# An antibody Fv against a UPF0033 domain-containing protein

An arginine at the end of a helix marks this site on the target, a UPF0033 domain-containing protein from Pseudomonadota. Near it lie acidic side chains and a nonpolar patch of proline, valine and leucines.

Target sequence: MSRSNARTERGRRWYVGDRLHVDVRGLPCPEPLVAVLRLIDGGEAGDGLTALVSQEPLLLYPELDARGWRHRMVTPAADMPLRDGEVLLEIQRGPA

Starting Fv: VH: QVQLQESGPGLVKPSQTLSLTCSFSGFPSSSSNLEAGWIRQPSGKGLEWLAYINATGKTDYNPSLKSRLTISKDTSKNQVSLKITSVTAADTAVYFCARKFFVGFEYWGQGTLVTVSS VL: DIQMTQSTSSLSASVGDRVTITCRASQRIDGFLAWYQQKPGKAVKLLIYYASSLESGVPSRFSGSGSGTDYTLTISSLQQEDFATYFCQQDYSKPWTFGQGTKLEIK

Folding the sequences together gives this model.
Amino acid sequence: MSRSNARTERGRRWYVGDRLHVDVRGLPCPEPLVAVLRLIDGGEAGDGLTALVSQEPLLLYPELDARGWRHRMVTPAADMPLRDGEVLLEIQRGPA
Amino acid sequence: QVQLQESGPGLVKPSQTLSLTCSFSGFPSSSSNLEAGWIRQPSGKGLEWLAYINATGKTDYNPSLKSRLTISKDTSKNQVSLKITSVTAADTAVYFCARKFFVGFEYWGQGTLVTVSS
Amino acid sequence: DIQMTQSTSSLSASVGDRVTITCRASQRIDGFLAWYQQKPGKAVKLLIYYASSLESGVPSRFSGSGSGTDYTLTISSLQQEDFATYFCQQDYSKPWTFGQGTKLEIK
């Protein structure tokens, strides 16, 4: 599978293995939410993605629910340090 | 390119059931969970939201018409349908199907006119 | 139900003018507001979502602002193709409701 590491208006994207990662920190509301939803609706996220966000994205959660996707906040590995308030979010397609 | 197209009967007699279909094209196959809603506009009037069905199949209806409305989808045909029972002249309008993304309806069909007349 | 009021039903302006269209909600909608353009015979077009976010492919002369109950759509330099009717819509609570529309006529 061909992989790319690109920075766009809607954040920076990369892959770790087959898992899409997106960094949307620093984008103004609602751009972090829009970037994640575009990846989901466009099919680029496959069955899941990991998102770095500046703060817990409460407006995103109802949109994920409406699409049948689930989320959880996760503790980042030591090589992915986050500032106060930042979160690492795992986002997965739910059961069919 | 995502496209929505309405089809409907054109003319319906009072008390009958109005059936509308919205057909979709240009969606990526990997995001095939279908969602859409219906909005109508009587001639020279404002827009009125009627119903929405989301990707998981949850339905929502405008309470003012809920007892007469049924929205459904057929994902194998990429179609979303609306039925309105017991129509009257007040149901004469252009009917649009539309799809939400976040806030607002991002994609709209061109609309189909339905006239309720004896 | 949340009522959306566009106090101006029609508005005339010249090409190049700055035009402002207003919309008021009957209660706070916290930025859950969209602006649409409607032309006869064409699909309705989303211009602005979430009060101030520009939809992809919409010219940058369109902008949205406002908060709470009061919202505005601005066209910074009116073009010939901007002749249309403009609607606001609240997406805060169901039933989702629309303003009555403002018809923009170009002199």
């Amino acid at each position: 599978m061909s992989r790319s590491n690109a920075r766009t208006e809607r954040g920076r994207r990369w892959y770790v293995g087959d898992r899409l990662h997106v960094d949307v920190r620093g984008l103004p509301c609602p751009e972090p939410l829009v970037a994640v939803l575009r990846l989901i609706d466009g099919g680029e996220a496959g069955d899941g993605l990991t998102a770095l966000v500046s703060q817990e994205p409460l407006l995103l959660y109802p949109e994920l629910d409406a699409r049948g996707w689930r989320h959880r906040m996760v503790t980042p590995a030591a090589d992915m340090p986050l500032r106060d308030g930042e979160v690492l979010l795992e986002i997965q397609r739910g059961p069919a | 390119q995502v496209q929505l197209q309405e089809s409907g009967p054109g003319l319906v007699k009072p008390s009958q059931t109005l059936s509308l279909t919205c057909s979709f094209s240009g969606f990526p196959s990997s995001s095939s969970n279908l969602e859409a809603g219906w909005i109508r506009q009587p001639s020279g009037k404002g827009l009125e939201w009627l119903a929405y069905i989301n990707a998981t199949g949850k339905t929502d209806y405008n309470p003012s018409l809920k007892s007469r409305l049924t929205i459904s989808k057929d994902t194998s045909k990429n179609q979303v349908s609306l039925k309105i029972t017991s129509v009257t002249a007040a149901d004469t309008a252009v009917y649009f199907c539309a799809r939400k993304f976040f806030v607002g309806f991002e994609y709209w069909g061109q609309g189909t006119l339905v006239t309720v007349s004896s | 139900d949340i009522q959306m009021t566009q106090s101006t039903s029609s508005l005339s302006a010249s090409v190049g003018d700055r035009v402002t269209i207003t919309c008021r909600a009957s209660q706070r909608i916290d930025g859950f507001l969209a602006w649409y353009q409607q032309k006869p015979g064409k699909a309705v077009k989303l211009l602005i979502y979430y009060a101030s976010s520009l939809e992809s492919g919409v010219p940058s002369r369109f902008s949205g602002s406002g908060s709470g109950t009061d919202y505005t759509l601005t066209i910074s330099s009116l073009q010939q193709e901007d002749f249309a009717t403009y609607f606001c819509q609240q997406d805060y609570s169901k039933p989702w409701t629309f303003g009555q529309g403002t018809k923009l006529e170009i002199k």

All structures and binding outcomes here are computational estimates, and none has been measured. Binder residues are marked HC (heavy chain) or LC (light chain), and unmarked residues belong to the target. Numbering runs sequentially along each chain rather than following an antibody scheme.

At the start, that arginine, Arg67, hydrogen-bonds to the backbone of HC Phe101 in CDR-H3, a residue that rests against Val34, Leu37 and Arg38. HC Phe102 meets Pro30, Leu33 and Glu63, and HC Glu106 forms a salt bridge with Arg38. LC Phe32, LC Tyr49 and LC Tyr50 together cover Cys29, Pro30, Val34 and Leu59. Each design is made from the best one so far, called the parent, and compared with it.

Design 1. HC S31I replaces a CDR-H1 serine that has no steady contact with the target. The design is expected to be a stronger binder and becomes the parent. The isoleucine finds no steady partner either, but contacts change elsewhere. HC Ser29 gains a hydrogen bond to the Asp41 backbone, HC Glu35 pairs with Arg67 while approaching the like-charged Glu63, and HC Phe101 loses its backbone hydrogen bond. The benefit is probably indirect, perhaps through the way the loop sits.

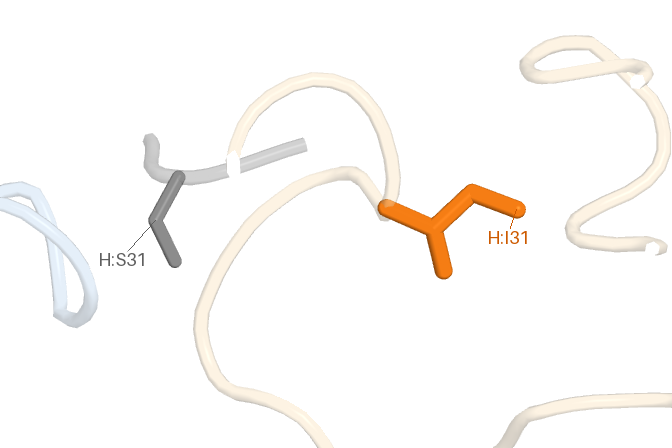
HC S31I is shown with the old side chain gray and the new one orange; target residues, blue in other close-ups, are too distant to appear. The close-ups each come from a single predicted structure, whose polar contacts are dashed; only those that persist from model to model count as bonds in the text.

Design 2. HC S29R+N54D changes the CDR-H1 serine bonded to the Asp41 backbone and a CDR-H2 asparagine lying against Ala66. A stronger binder is expected, and both substitutions are carried forward. HC Arg29 now rests on Gly43, HC Asp54 stays against Ala66, and HC Phe101 recovers its hydrogen bond to Arg67. Neither new charge forms a salt bridge with the target, and the gain cannot be assigned to either substitution alone.

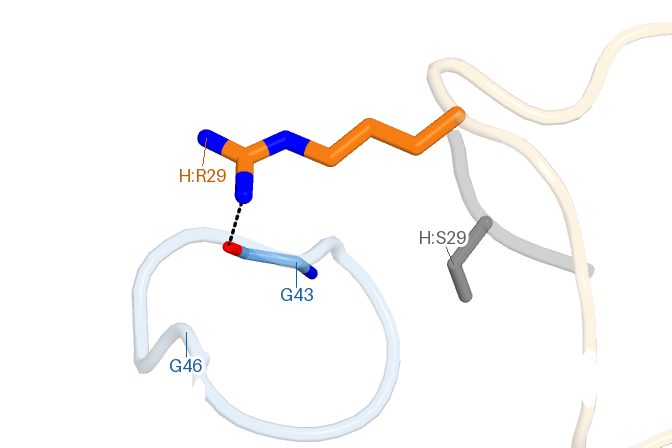
HC S29R is shown with target Gly43 and Gly46.

Design 3. HC E35R reverses the charge of a CDR-H1 glutamate that by now only grazes Arg67. This design is expected to be a stronger binder, so it becomes the parent. HC Arg35 forms a salt bridge with Asp41 and lies along Ala66 and Arg67. The new ion pair and the packing of the long side chain apparently outweigh the cost of placing a positive charge near Arg67.

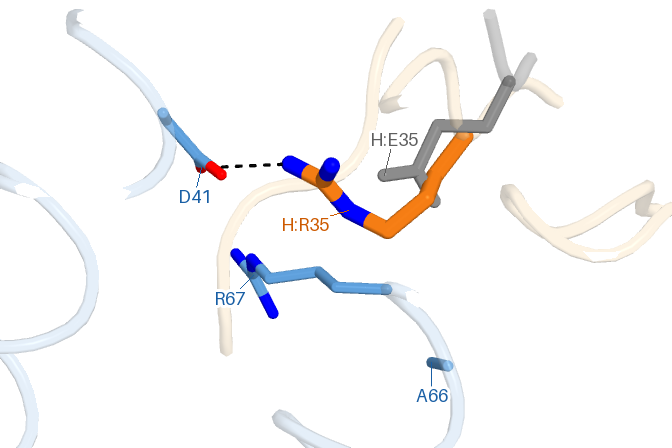
HC E35R is shown with target Asp41, Ala66 and Arg67.

Design 4. HC S30R + LC F32L alters a CDR-H1 serine that brushes Arg93 and a CDR-L1 phenylalanine that sits on Leu59. The result is expected to be a much weaker binder, and the parent stays. Neither new residue holds a steady contact, the pose shifts, and both the HC Pro28 contact with Gly42 and the HC Glu106 salt bridge with Arg38 disappear. Leucine may be too short to reach Leu59, and arginine may be repelled by Arg93, but the two effects cannot be separated here.

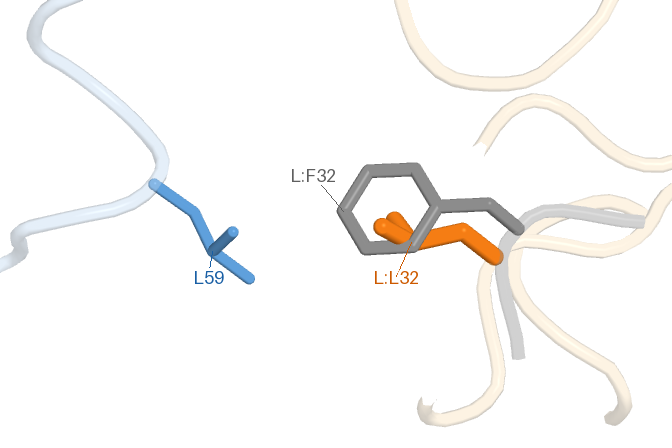
LC F32L is shown with target Leu59.

Design 5. HC N33Q lengthens a CDR-H1 asparagine in marginal contact with Ile40, Arg67 and Trp69. Predicted binding is about the same, and the substitution is not kept. The glutamine just reaches Arg93, while HC Pro28 comes away from Gly42. These light contacts seem to contribute little.

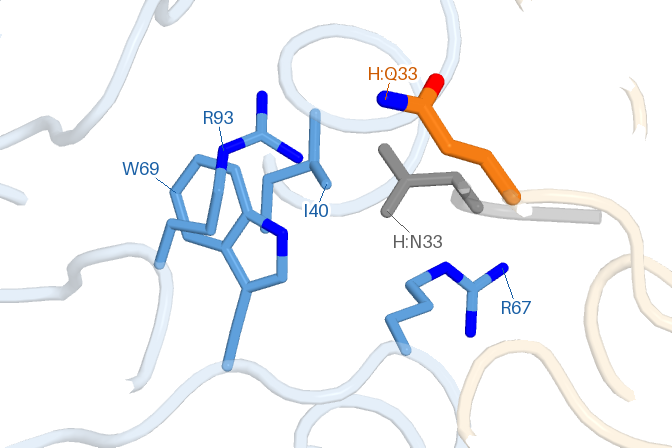
HC N33Q is shown with target Ile40, Arg67, Trp69 and Arg93.

Design 6. HC N33T puts a branched, hydroxyl-bearing residue in place of the same asparagine, which skims Ile40, Arg67 and Trp69. The design is expected to be a comparable binder, leaving the parent in place. Threonine hydrogen-bonds to Asp41 and leans on Arg67. An added hydrogen bond need not bring a gain, possibly because both partners give up bonds to water to form it.

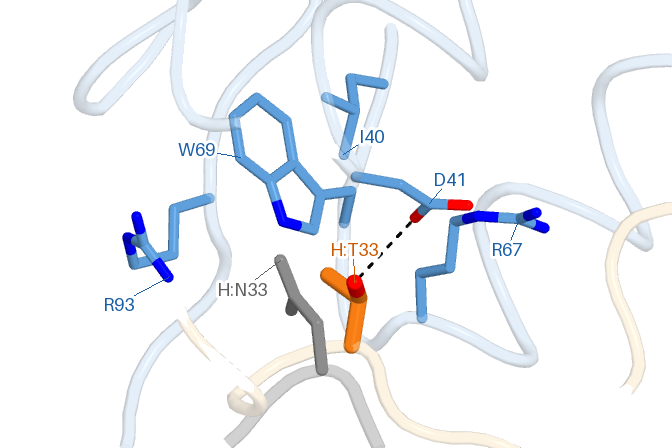
HC N33T is shown with target Ile40, Asp41, Arg67, Trp69 and Arg93.

Design 7. HC A55M enlarges a CDR-H2 alanine that touches Arg67 and shares a backbone-to-backbone hydrogen bond with Ala66. A much weaker binder is expected, and alanine is retained. Methionine preserves both contacts, but HC Arg35 switches its salt bridge from Asp41 to Glu63. The extra bulk may push that arginine away from its better partner, which suggests how a substitution can do harm through a neighbour.

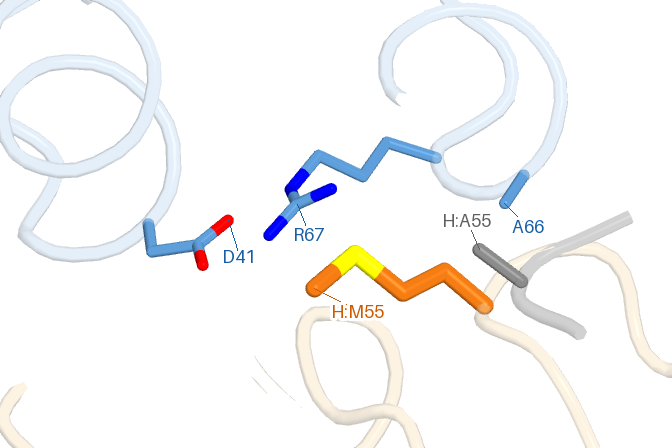
HC A55M is shown with target Asp41, Ala66 and Arg67.

Design 8. HC R35Y replaces the arginine that pairs with Asp41 and lies along Ala66 and Arg67. The design is expected to be a weaker binder and is set aside. Tyrosine hydrogen-bonds to Asp41 and still touches Arg67, but no longer meets Ala66. HC Phe101 also loses contact with Asp41, and LC Tyr50 with Leu59. A neutral hydrogen bond seems an incomplete replacement for the salt bridge, even with the like charge beside Arg67 removed.

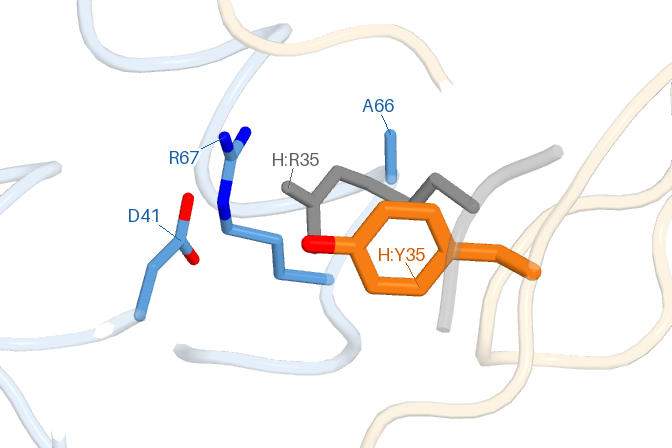
HC R35Y is shown with target Asp41, Ala66 and Arg67.

Design 9. HC F101I+V103R changes two CDR-H3 residues. The phenylalanine contacts Val34, Leu37, Arg38 and Asp41 and bonds through its backbone to Arg67, whereas the valine has no steady target partner. This pair is expected to give a much weaker binder and is dropped. The Fv can no longer be placed reliably on the target, so no new contacts can be described. Loss of the ring is a plausible cause, though the added arginine may contribute.

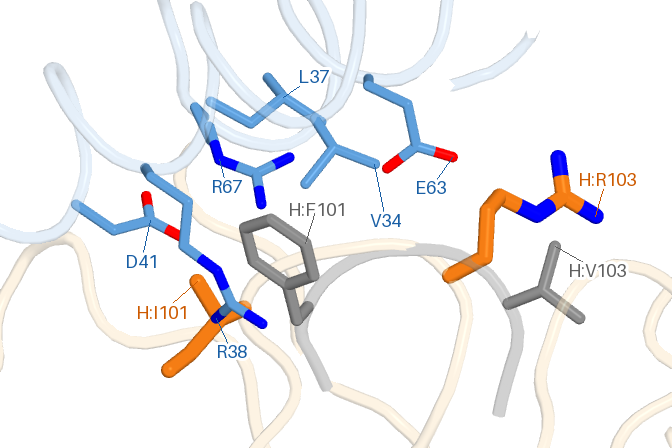
HC F101I+V103R is overlaid on the parent's pose, with target Val34, Leu37, Arg38, Asp41, Glu63 and Arg67.

Design 10. HC D54Y + LC Y50W enlarges the CDR-H2 aspartate on Ala66 and the CDR-L2 tyrosine on Cys29, Pro30 and Leu59. The expectation is a weaker binder, so the parent stands. HC Tyr54 still meets Ala66, and LC Trp50 keeps Pro30 and Leu59 but loses Cys29. Elsewhere, HC Arg35 parts from Ala66, HC Phe101 from Asp41, and LC Phe32 from Leu59. Either larger residue, or both, may be loosening the surrounding fit.

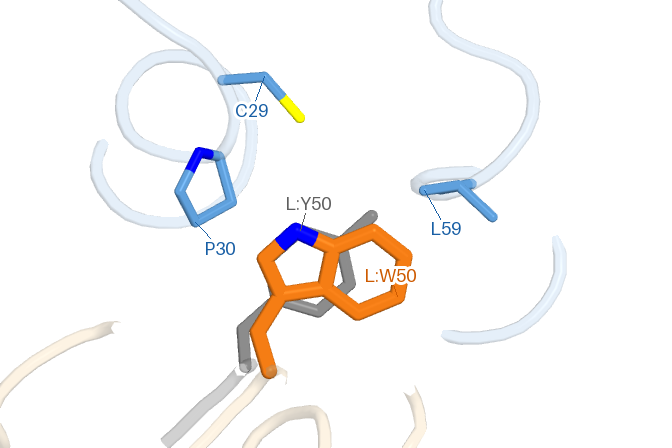
LC Y50W is shown with target Cys29, Pro30 and Leu59.

Design 11. HC F101T changes only the phenylalanine that spans Val34, Leu37, Arg38 and Asp41 and bonds to Arg67. The design is expected to be a much weaker binder and is not kept. Again no dependable pose emerges. This time the loss traces to one position, and a small polar side chain probably cannot cover the helix face as the broad nonpolar ring does.

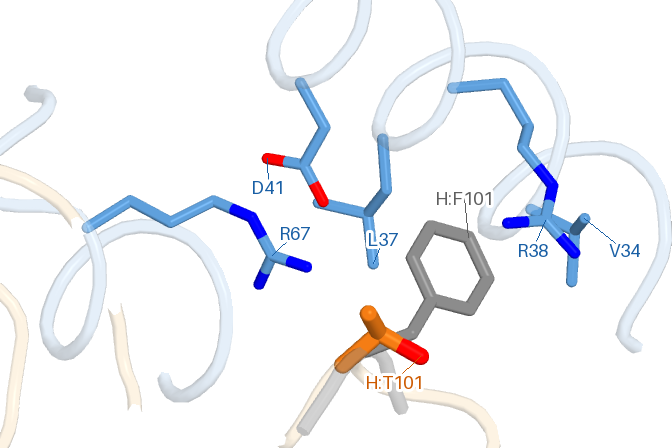
HC F101T is overlaid on the parent's pose, with target Val34, Leu37, Arg38, Asp41 and Arg67.

Design 12. HC N33S shortens the asparagine that lightly touches Ile40, Arg67 and Trp69. A binder of similar strength is expected, and the parent remains. Serine makes no steady contact. With glutamine, threonine and serine all about level with asparagine, this position appears tolerant of neutral polar residues.

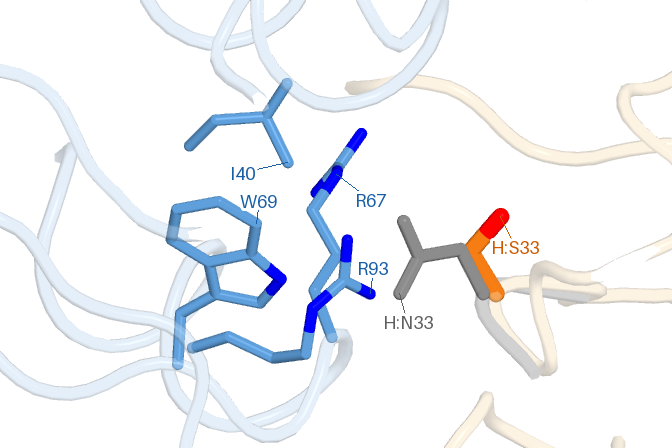
HC N33S is shown with target Ile40, Arg67, Trp69 and Arg93.

Design 13. HC S30T adds a methyl group to the serine that grazes Arg93. Predicted binding hardly changes, and serine stays. Threonine has no steady partner, and HC Pro28 loses Gly42. That contact also vanishes in design 4, so its loss alone is unlikely to explain the large drop there.

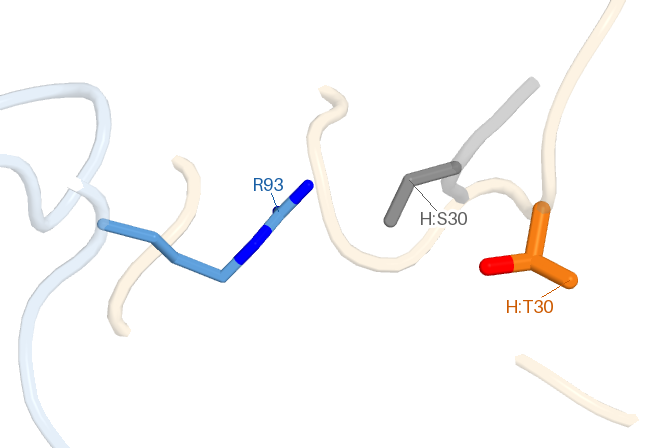
HC S30T is shown with target Arg93.

Design 14. HC P28S+R29S replaces the CDR-H1 proline on Gly42 and the arginine that rests on Gly43 near the like-charged Arg93. The design is expected to be about as strong a binder as the parent, which is retained. Neither serine holds a steady contact, suggesting that packing against these two glycines is dispensable.

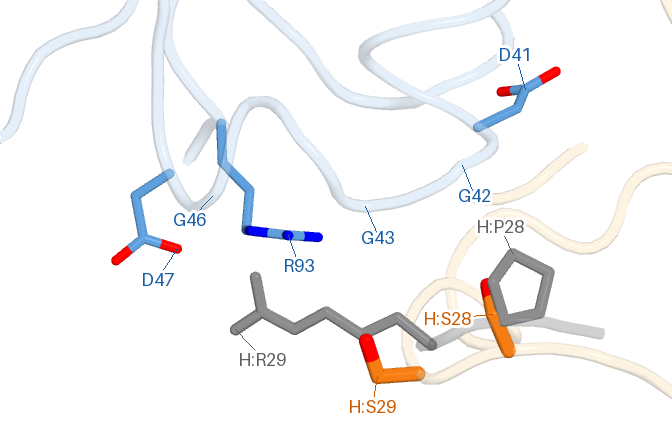
HC P28S+R29S is shown with target Asp41, Gly42, Gly43, Gly46, Asp47 and Arg93.

Design 15. HC R29T changes just the arginine beside Gly43 and Arg93. Once more a comparable binder is expected, and the parent is unchanged. Threonine hydrogen-bonds to the Asp41 backbone, as serine does in design 1. In this parent, at least, the position seems not to need a positive charge.

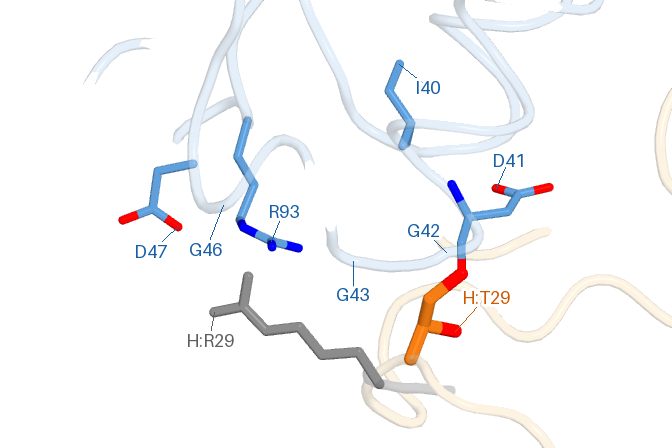
HC R29T is shown with nearby target residues, including Asp41, Gly42, Gly43 and Arg93.

The best overall is design 3, which carries HC S29R+S31I+E35R+N54D and an unchanged LC. Its interface is predicted with confidence, and it is expected to be a much stronger binder than the starting Fv.

Final Fv: VH: QVQLQESGPGLVKPSQTLSLTCSFSGFPRSISNLRAGWIRQPSGKGLEWLAYIDATGKTDYNPSLKSRLTISKDTSKNQVSLKITSVTAADTAVYFCARKFFVGFEYWGQGTLVTVSS VL: DIQMTQSTSSLSASVGDRVTITCRASQRIDGFLAWYQQKPGKAVKLLIYYASSLESGVPSRFSGSGSGTDYTLTISSLQQEDFATYFCQQDYSKPWTFGQGTKLEIK

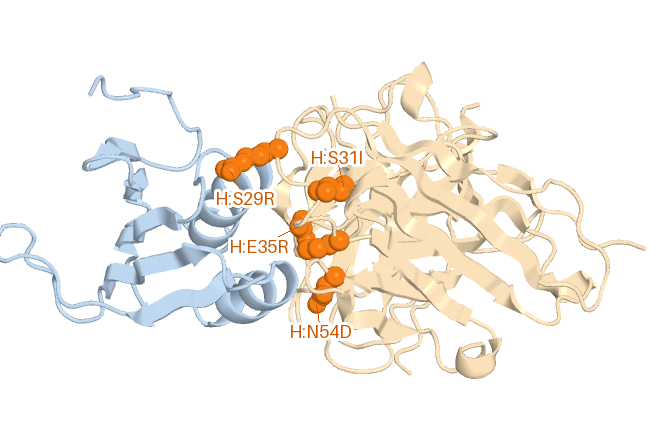
The final complex is shown with the target pale blue, the binder pale orange and the side chains that differ from the start as orange spheres.

For this target, the predictions favor aromatic cover over the nonpolar patch, supported by salt bridges. The clearest case for a ring is HC Phe101, on Val34, Leu37 and Arg38. HC Phe102, LC Phe32, LC Tyr49 and LC Tyr50 extend that cover, and HC Glu106 pairs with Arg38, although none of these is tested alone. Beside Arg67, the favored arrangement is an arginine at HC position 35 that reaches Asp41, with a small residue at HC position 55 whose backbone bonds to Ala66. Isoleucine is preferred to serine at HC position 31, for reasons that direct contacts do not explain.

The predictions argue against shrinking HC Phe101, adding bulk at HC Ala55 or giving up the salt bridge to Asp41. Changes to LC Phe32 and LC Tyr50 call for caution, though that evidence comes from paired substitutions. HC positions 28, 29, 30 and 33 accept the neutral polar residues tried, with little change in expected binding.